User: What is the target?

Reply: It is the sulfur reduction protein DsrE from unclassified Actinomycetota, possibly just one domain of it.

User: The binder is a 73-residue minibinder, and these are the sequences.

Target: MPKAIGFVVTHAQDDPEMATLPLMLAIGGMTMDVEPAIVLQGEGVRLAVKGFAETVNAEGLSPLEGLLSAILGAGHKIMVCSPCMETRGIVESDLREGFFIGGAAKVVETMLRCDSFVRY

Starting binder: GAEERERDRLLAEGARLLRLLKRHPAAPFFQSDIVEYQLETARRDPSRISLKSLRFSVRLMRDEYERAERASQ

Predicted starting complex, target first:
């Protein structure tokens, strides 16, 4: 089976560097035949909102929107934490294409199927 | 065979795009290192890098190059 690495992304505009680094690593893995499993939690769920990722820019790093578009364009869907959306007033119709909603059980299931799992 | 020819074409196009991107003033933060490592690995050991991953990298570079060209016009 191909190797998979999971990433929990917990930042967005509040810490652009920590929001961007996991996406850079996901792309790095994809160039080496490693499948990314990306989960947005906390502030990270805002990255799934239409138009939001374009506002997240870390000095000296690739624009986050470009990285996100490349991952989604390669056919990888990204999980968004349901309770984290709820506490932020984010509803399903706010989400751009390529994201799906999951809860704690789905996140744990994802963790268990990955060869490695890293929180940012 | 056909896979070997596609692989050779992707490696050549990847190397070309990488050279263009490393010099491009509108793409200063493109992740050149990950593509450079991939291409070196693929040349050294063809079994380490799939055609799927090479196609992804060439697409990534082509899309970034086209964006950078538009931004500098």

Where is the site?

Reply: It covers the target's helical residues Met24, Ile27, Gly28, Met30, Thr31, Met32, Ala70 and Ala74, plus its loop residues Asp33, Gly60, Leu61 and Ser62. All structures and binding changes here are computed, not measured. Each mutant carries substitutions in the binder and is compared with the working design, the best so far.

User: What does F29L+Q38L+R48I+F56A do?

Reply: It is predicted to be strongly deleterious, and no reliable complex emerges. Leucine cannot reproduce Gln38's hydrogen bond to the target's Thr31 backbone, and alanine would leave much of Phe56's nonpolar patch uncovered. Either could contribute.

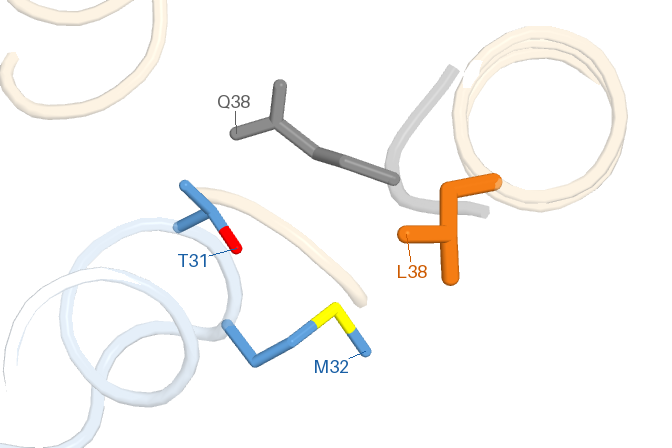
Q38L overlaid on the earlier pose near Thr31 and Met32, with the old side chain gray, the new one orange and target residues blue. The close-ups each come from a single predicted structure, whose polar contacts are dashed; some don't hold up in repeat predictions, and the text doesn't count them.

User: And R48H+I49M+F56E?

Reply: Predicted binding is much weaker, with no dependable pose. Phe56 lies against target Ile27, Met30, Thr31, Ala70 and Ala74, where glutamate's charge would probably be poorly accommodated.

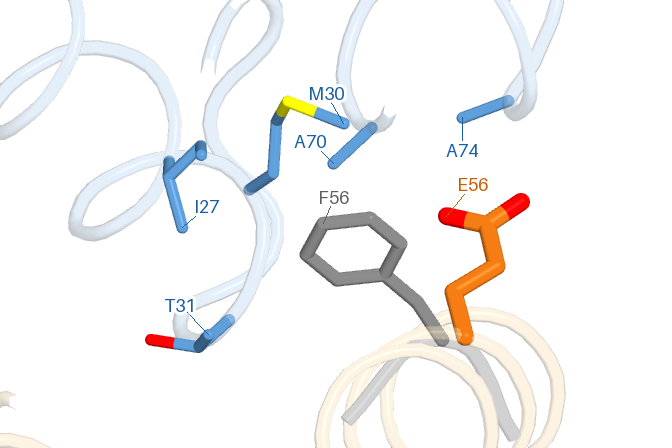
F56E overlaid on the earlier pose near target Ile27, Met30, Thr31, Ala70 and Ala74.

User: What about Q31M+I34S+R48N+I49K?

Reply: It scores far below the working design. Ser34 and Lys49 hydrogen-bond to target Thr31, replacing nonpolar contacts with Ile27, Gly28 and Met32. The binder also loses Gln31's bond to target Met24 and Phe29's hold on the target's Gly60 to Ser62 loop. The new bonds apparently cannot compensate.

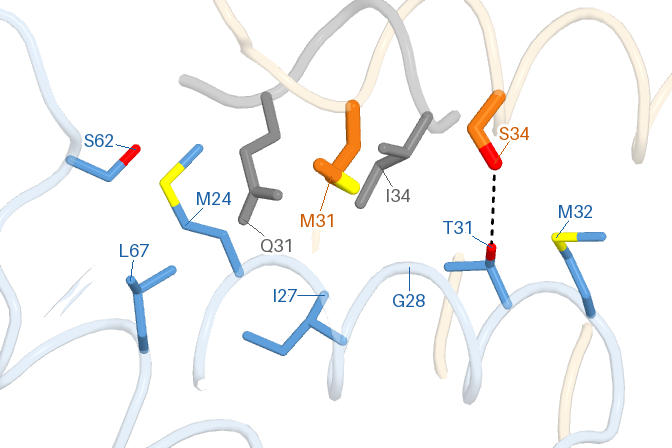
Q31M and I34S near target Met24, Ile27, Gly28 and Thr31.

User: How does Q31P+Y37A fare?

Reply: The calculation disfavors it. Pro31 only grazes target Met24, losing glutamine's hydrogen bond, while Ala37 gives up tyrosine's contact with target Met32. The pair leaves open which loss matters.

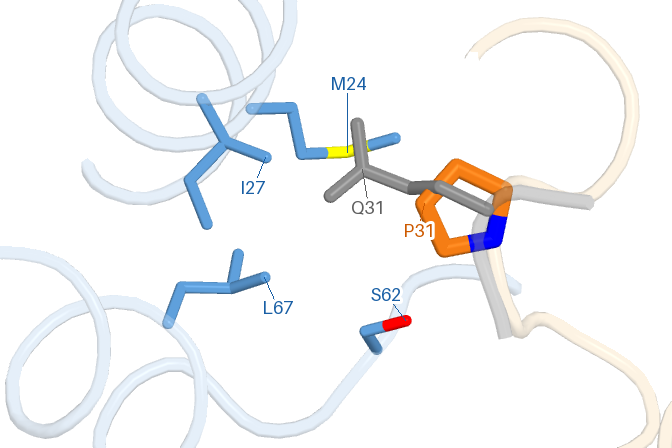
Q31P near target Met24, Ile27 and Ser62.

User: What happens with F30L+Q31G+Y37F+I49L?

Reply: It is predicted to bind far more weakly, and its placement is uncertain. Binder positions 37 and 49, both beside target Met32, stay hydrophobic. Glycine removes Gln31's side-chain contacts and may loosen the binder's loop.

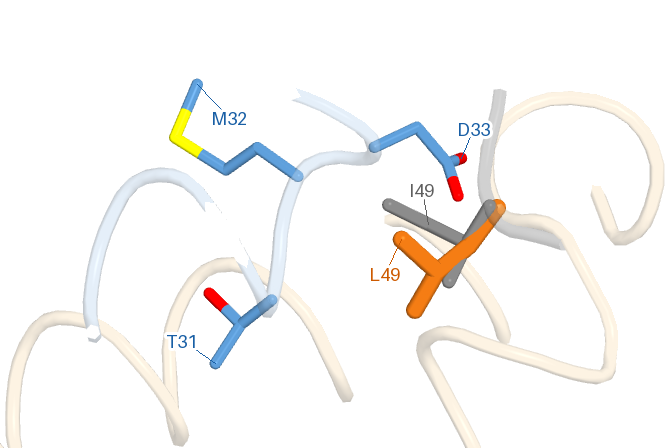
I49L near target Thr31, Met32 and Asp33.

User: And Q31R+I49Q?

Reply: This is heavily disfavored, with no trustworthy complex predicted. The original residues touch target Met24 and Met32, and those greasy side chains may be poor partners for more polar replacements.

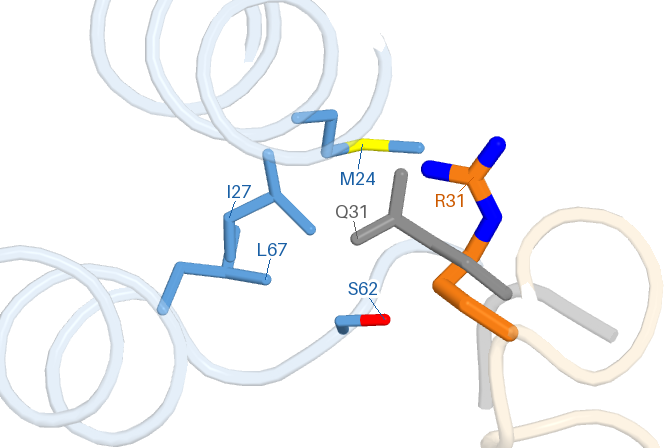
Q31R overlaid on the earlier pose near target Met24 and Ser62.

User: What of I34R+S50A+F56W+S57D?

Reply: It scores far lower and cannot be placed reliably. Alanine lacks the hydroxyl that Ser50 offers target Asp33, arginine brings charge to Ile34's nonpolar contacts, and tryptophan may crowd Phe56's patch.

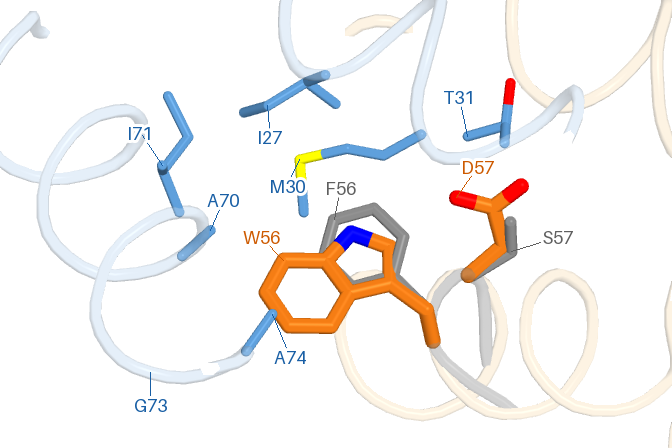
F56W and S57D overlaid on the earlier pose near target Ile27, Met30 and Thr31.

User: How about Y37I+S50Y+S53V+F56W?

Reply: Predicted binding is far weaker, again without a settled pose. Ser50 and Ser53 both hydrogen-bond to target Asp33. Valine has no hydroxyl and tyrosine holds its own much farther out, so that arrangement is probably disrupted.

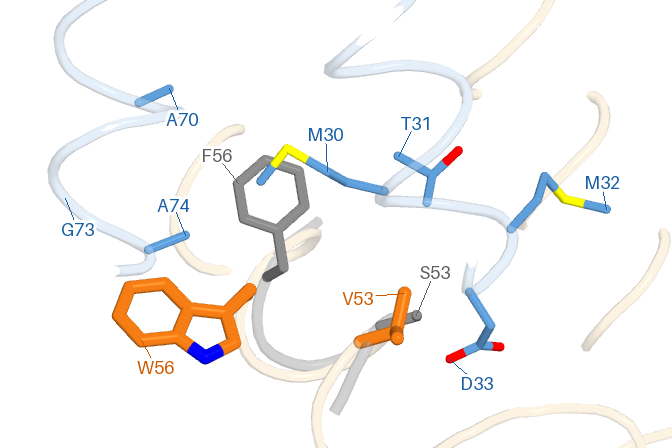
F56W and S53V overlaid on the earlier pose near target Met30, Thr31 and Asp33.

User: What does Y37V+T41Y+S50R give?

Reply: It is predicted to be very deleterious, leaving the pose unresolved. Arginine could in principle pair with target Asp33, but may be too long for serine's place. The other substitutions reshape the binder's contact with target Met32.

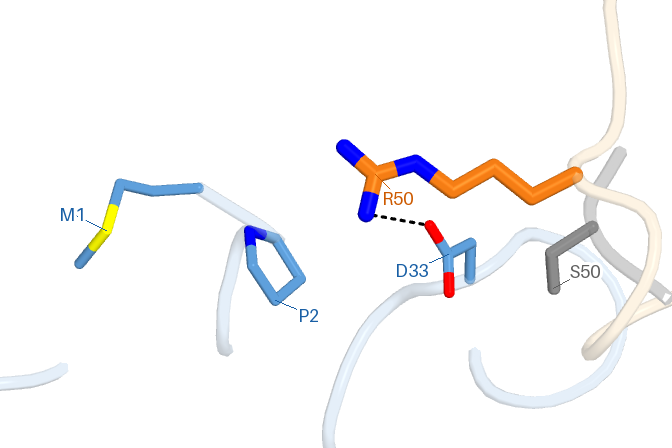
S50R near target Met1, Pro2 and Asp33.

User: And I34N+Y37I+S50H+R59Q?

Reply: The calculation strongly disfavors it and finds no convincing complex. Asparagine puts a polar group where Ile34 meets target Ile27 and Gly28, and histidine may not reproduce Ser50's bonding to target Asp33.

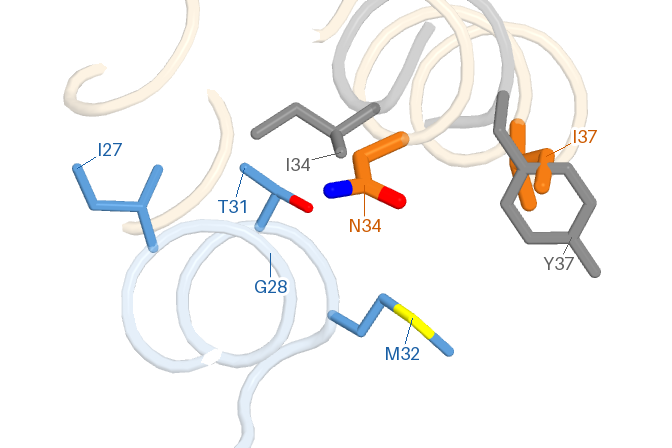
I34N and Y37I near target Ile27, Gly28, Thr31 and Met32.

User: What about F29N+Y37H?

Reply: It is predicted to be beneficial and becomes the working design. Like Phe29, Asn29 rests against target Gly60 and Leu61 and bonds through its backbone to Ser62. His37 keeps tyrosine's contact with target Met32. These preserved contacts do not explain the gain.

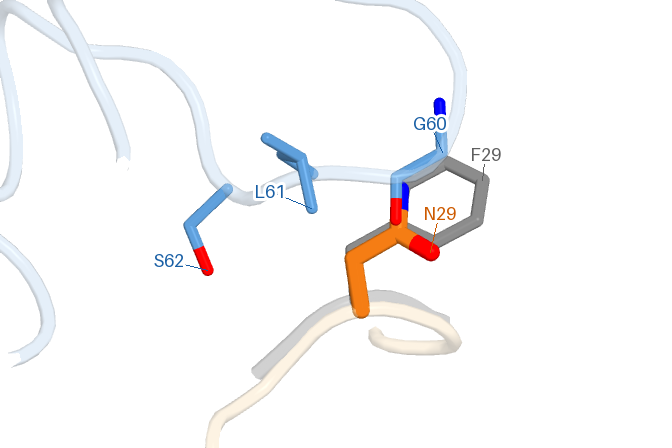
F29N near target Gly60, Leu61 and Ser62.

User: How does N29Q+S50L fare?

Reply: It scores far below the new working design. Gln29 loses steady contact with the target, and binder Gln31 lets go of target Met24. Leu50 retains the backbone bond to target Asp33 but lacks serine's side-chain bond. New contacts elsewhere apparently fall short of offsetting this.

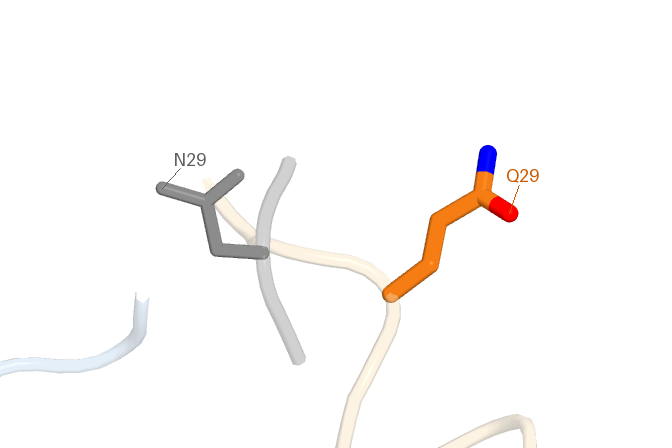
N29Q with the old binder overlaid on the new pose, and no target residue near enough to draw.

User: And N29D+F56E?

Reply: It is predicted to bind much more weakly, with no credible pose. Aspartate preserves Asn29's shape but adds charge beside the target's loop, and glutamate again replaces the ring covering a largely nonpolar patch.

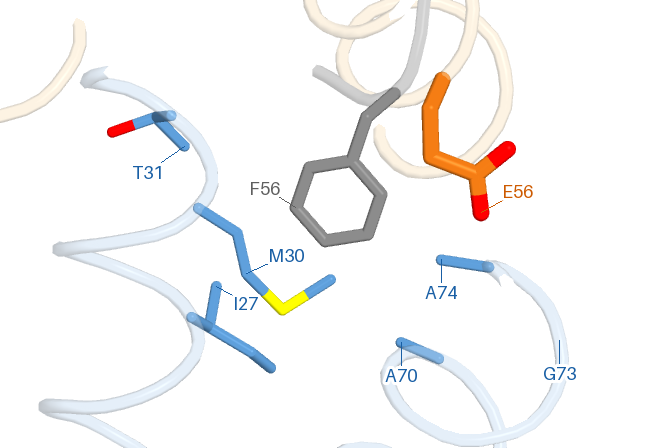
F56E overlaid on the earlier pose near target Ile27, Met30, Ala70 and Ala74.

User: What happens with F30A+H37Q+I49L+F56H?

Reply: The calculation disfavors it heavily, and the binder's position is unclear. Histidine keeps a ring at binder position 56, but a smaller, more polar one. Two contacts with target Met32 are altered too, so the cause is uncertain.

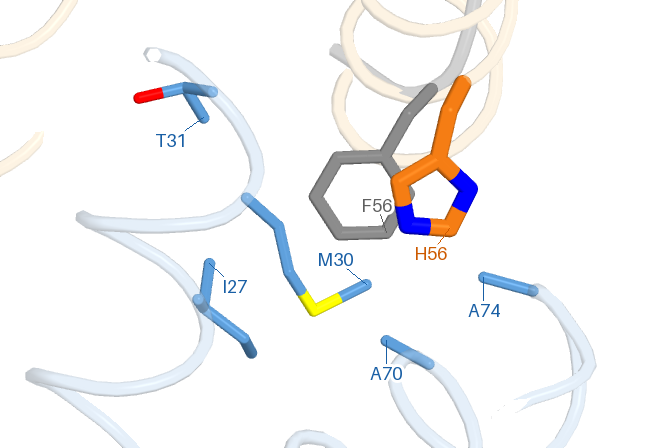
F56H overlaid on the earlier pose near target Ile27, Met30 and Thr31.

User: What of N29I+F30I+F56Y?

Reply: Predicted binding is much weaker, and no firm pose results. Tyrosine adds only a hydroxyl to Phe56, which may lack room or a partner, but the two branched residues could equally distort the binder's loop.

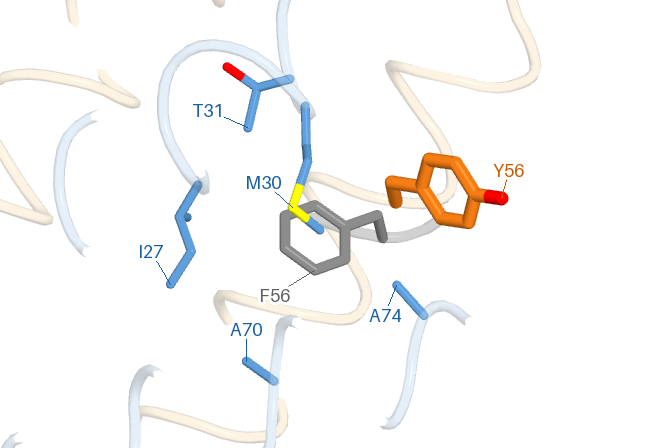
F56Y near target Ile27, Met30, Thr31, Ala70 and Ala74.

User: How about V35F+A42I+R44A+I49V?

Reply: It scores above the working design and replaces it. Phe35 reaches target Thr31, where valine made no steady contact, and Val49 still touches target Met32. Binder Leu60 gains contacts with target Ile27 and Ala70, and Gln38 with Met32, while Ile42 and Ala44 remain off the interface. Broader nonpolar coverage plausibly helps, though no substitution is isolated.

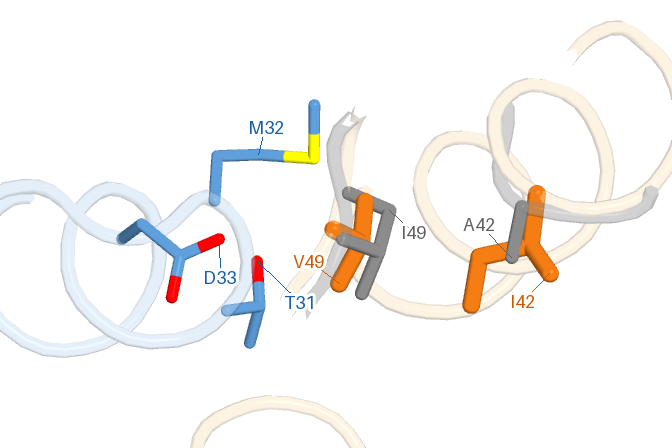
I49V and A42I near target Thr31, Met32 and Asp33.

User: And F35Q+T41N+S50R?

Reply: It is predicted to be strongly deleterious, with no reliable placement. Polar amides replace side chains lying against target Thr31 and Met32, and arginine again removes Ser50's hydroxyl from beside target Asp33.

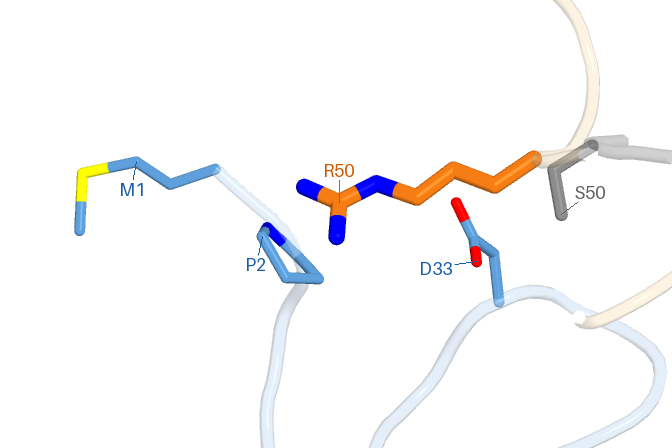
S50R near target Met1, Pro2 and Asp33.

User: What does R7Q+Q31P+S57G do?

Reply: It is predicted to bind more tightly and is carried forward. Pro31 sits against target Met24 without glutamine's hydrogen bond, Gln7 is off the interface, and Gly57 only brushes target Thr31. Binder Ile34 shifts from target Ile27 to Thr31 and other contacts disappear, so contacts hardly explain the gain. Proline may stiffen the loop, but it was disfavored alongside Y37A, suggesting that context matters.

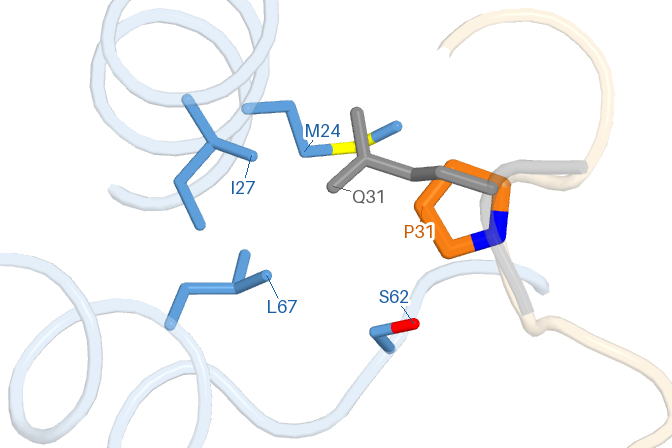
Q31P near target Met24, Ile27 and Ser62.

User: What about Q38N+S50D+S53A+L60F?

Reply: It scores far lower. Asn38 hydrogen-bonds to target Gly28 and Thr31, and Phe60 additionally reaches target Leu67. However, Ala53 loses serine's bonds to target Met30 and Asp33, and Asp50 puts a negative charge beside Asp33. Repulsion and lost bonds probably outweigh the additions.

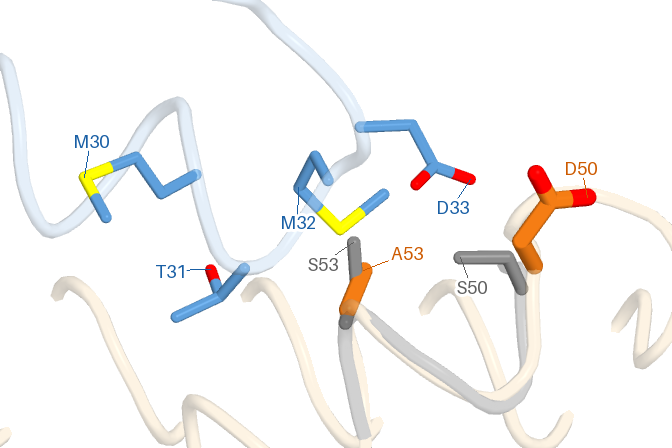
S53A and S50D near target Met30, Thr31, Met32 and Asp33.

User: Which design is best overall?

Reply: The one combining F29N+Y37H, V35F+A42I+R44A+I49V and R7Q+Q31P+S57G. It scores far above the start, with a confidently predicted interface.

Its sequence is: GAEEREQDRLLAEGARLLRLLKRHPAAPNFPSDIFEHQLETIRADPSRVSLKSLRFGVRLMRDEYERAERASQ

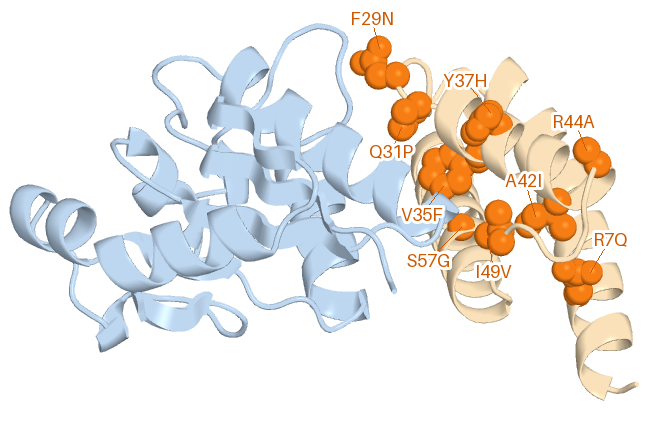
The final complex, with the target pale blue, the binder pale orange and side chains that differ from the start as orange spheres.

User: What does this target want from a binder?

Reply: The predictions favor nonpolar coverage of its helices, with small hydrogen-bonding groups alongside. The binder's Phe56 and Leu60 cover the patch around target Ile27 and Ala70. Its Ile34 and Phe35 lie against target Thr31, whose backbone bonds to Gln38, while its His37, Thr41 and small hydrophobic Val49 surround target Met32. Binder Ser50 and Ser53 supply hydroxyls to target Asp33. In the binder's loop, Asn29 meets target Gly60 to Ser62, and Pro31 meets target Met24.

The predictions argue against charged or strongly polar residues at binder positions 34 and 49, an acid beside target Asp33, and replacing Phe56, Ser50 or Ser53, even with another aromatic in place of Phe56. Every mutant combines substitutions, so these preferences remain inferences.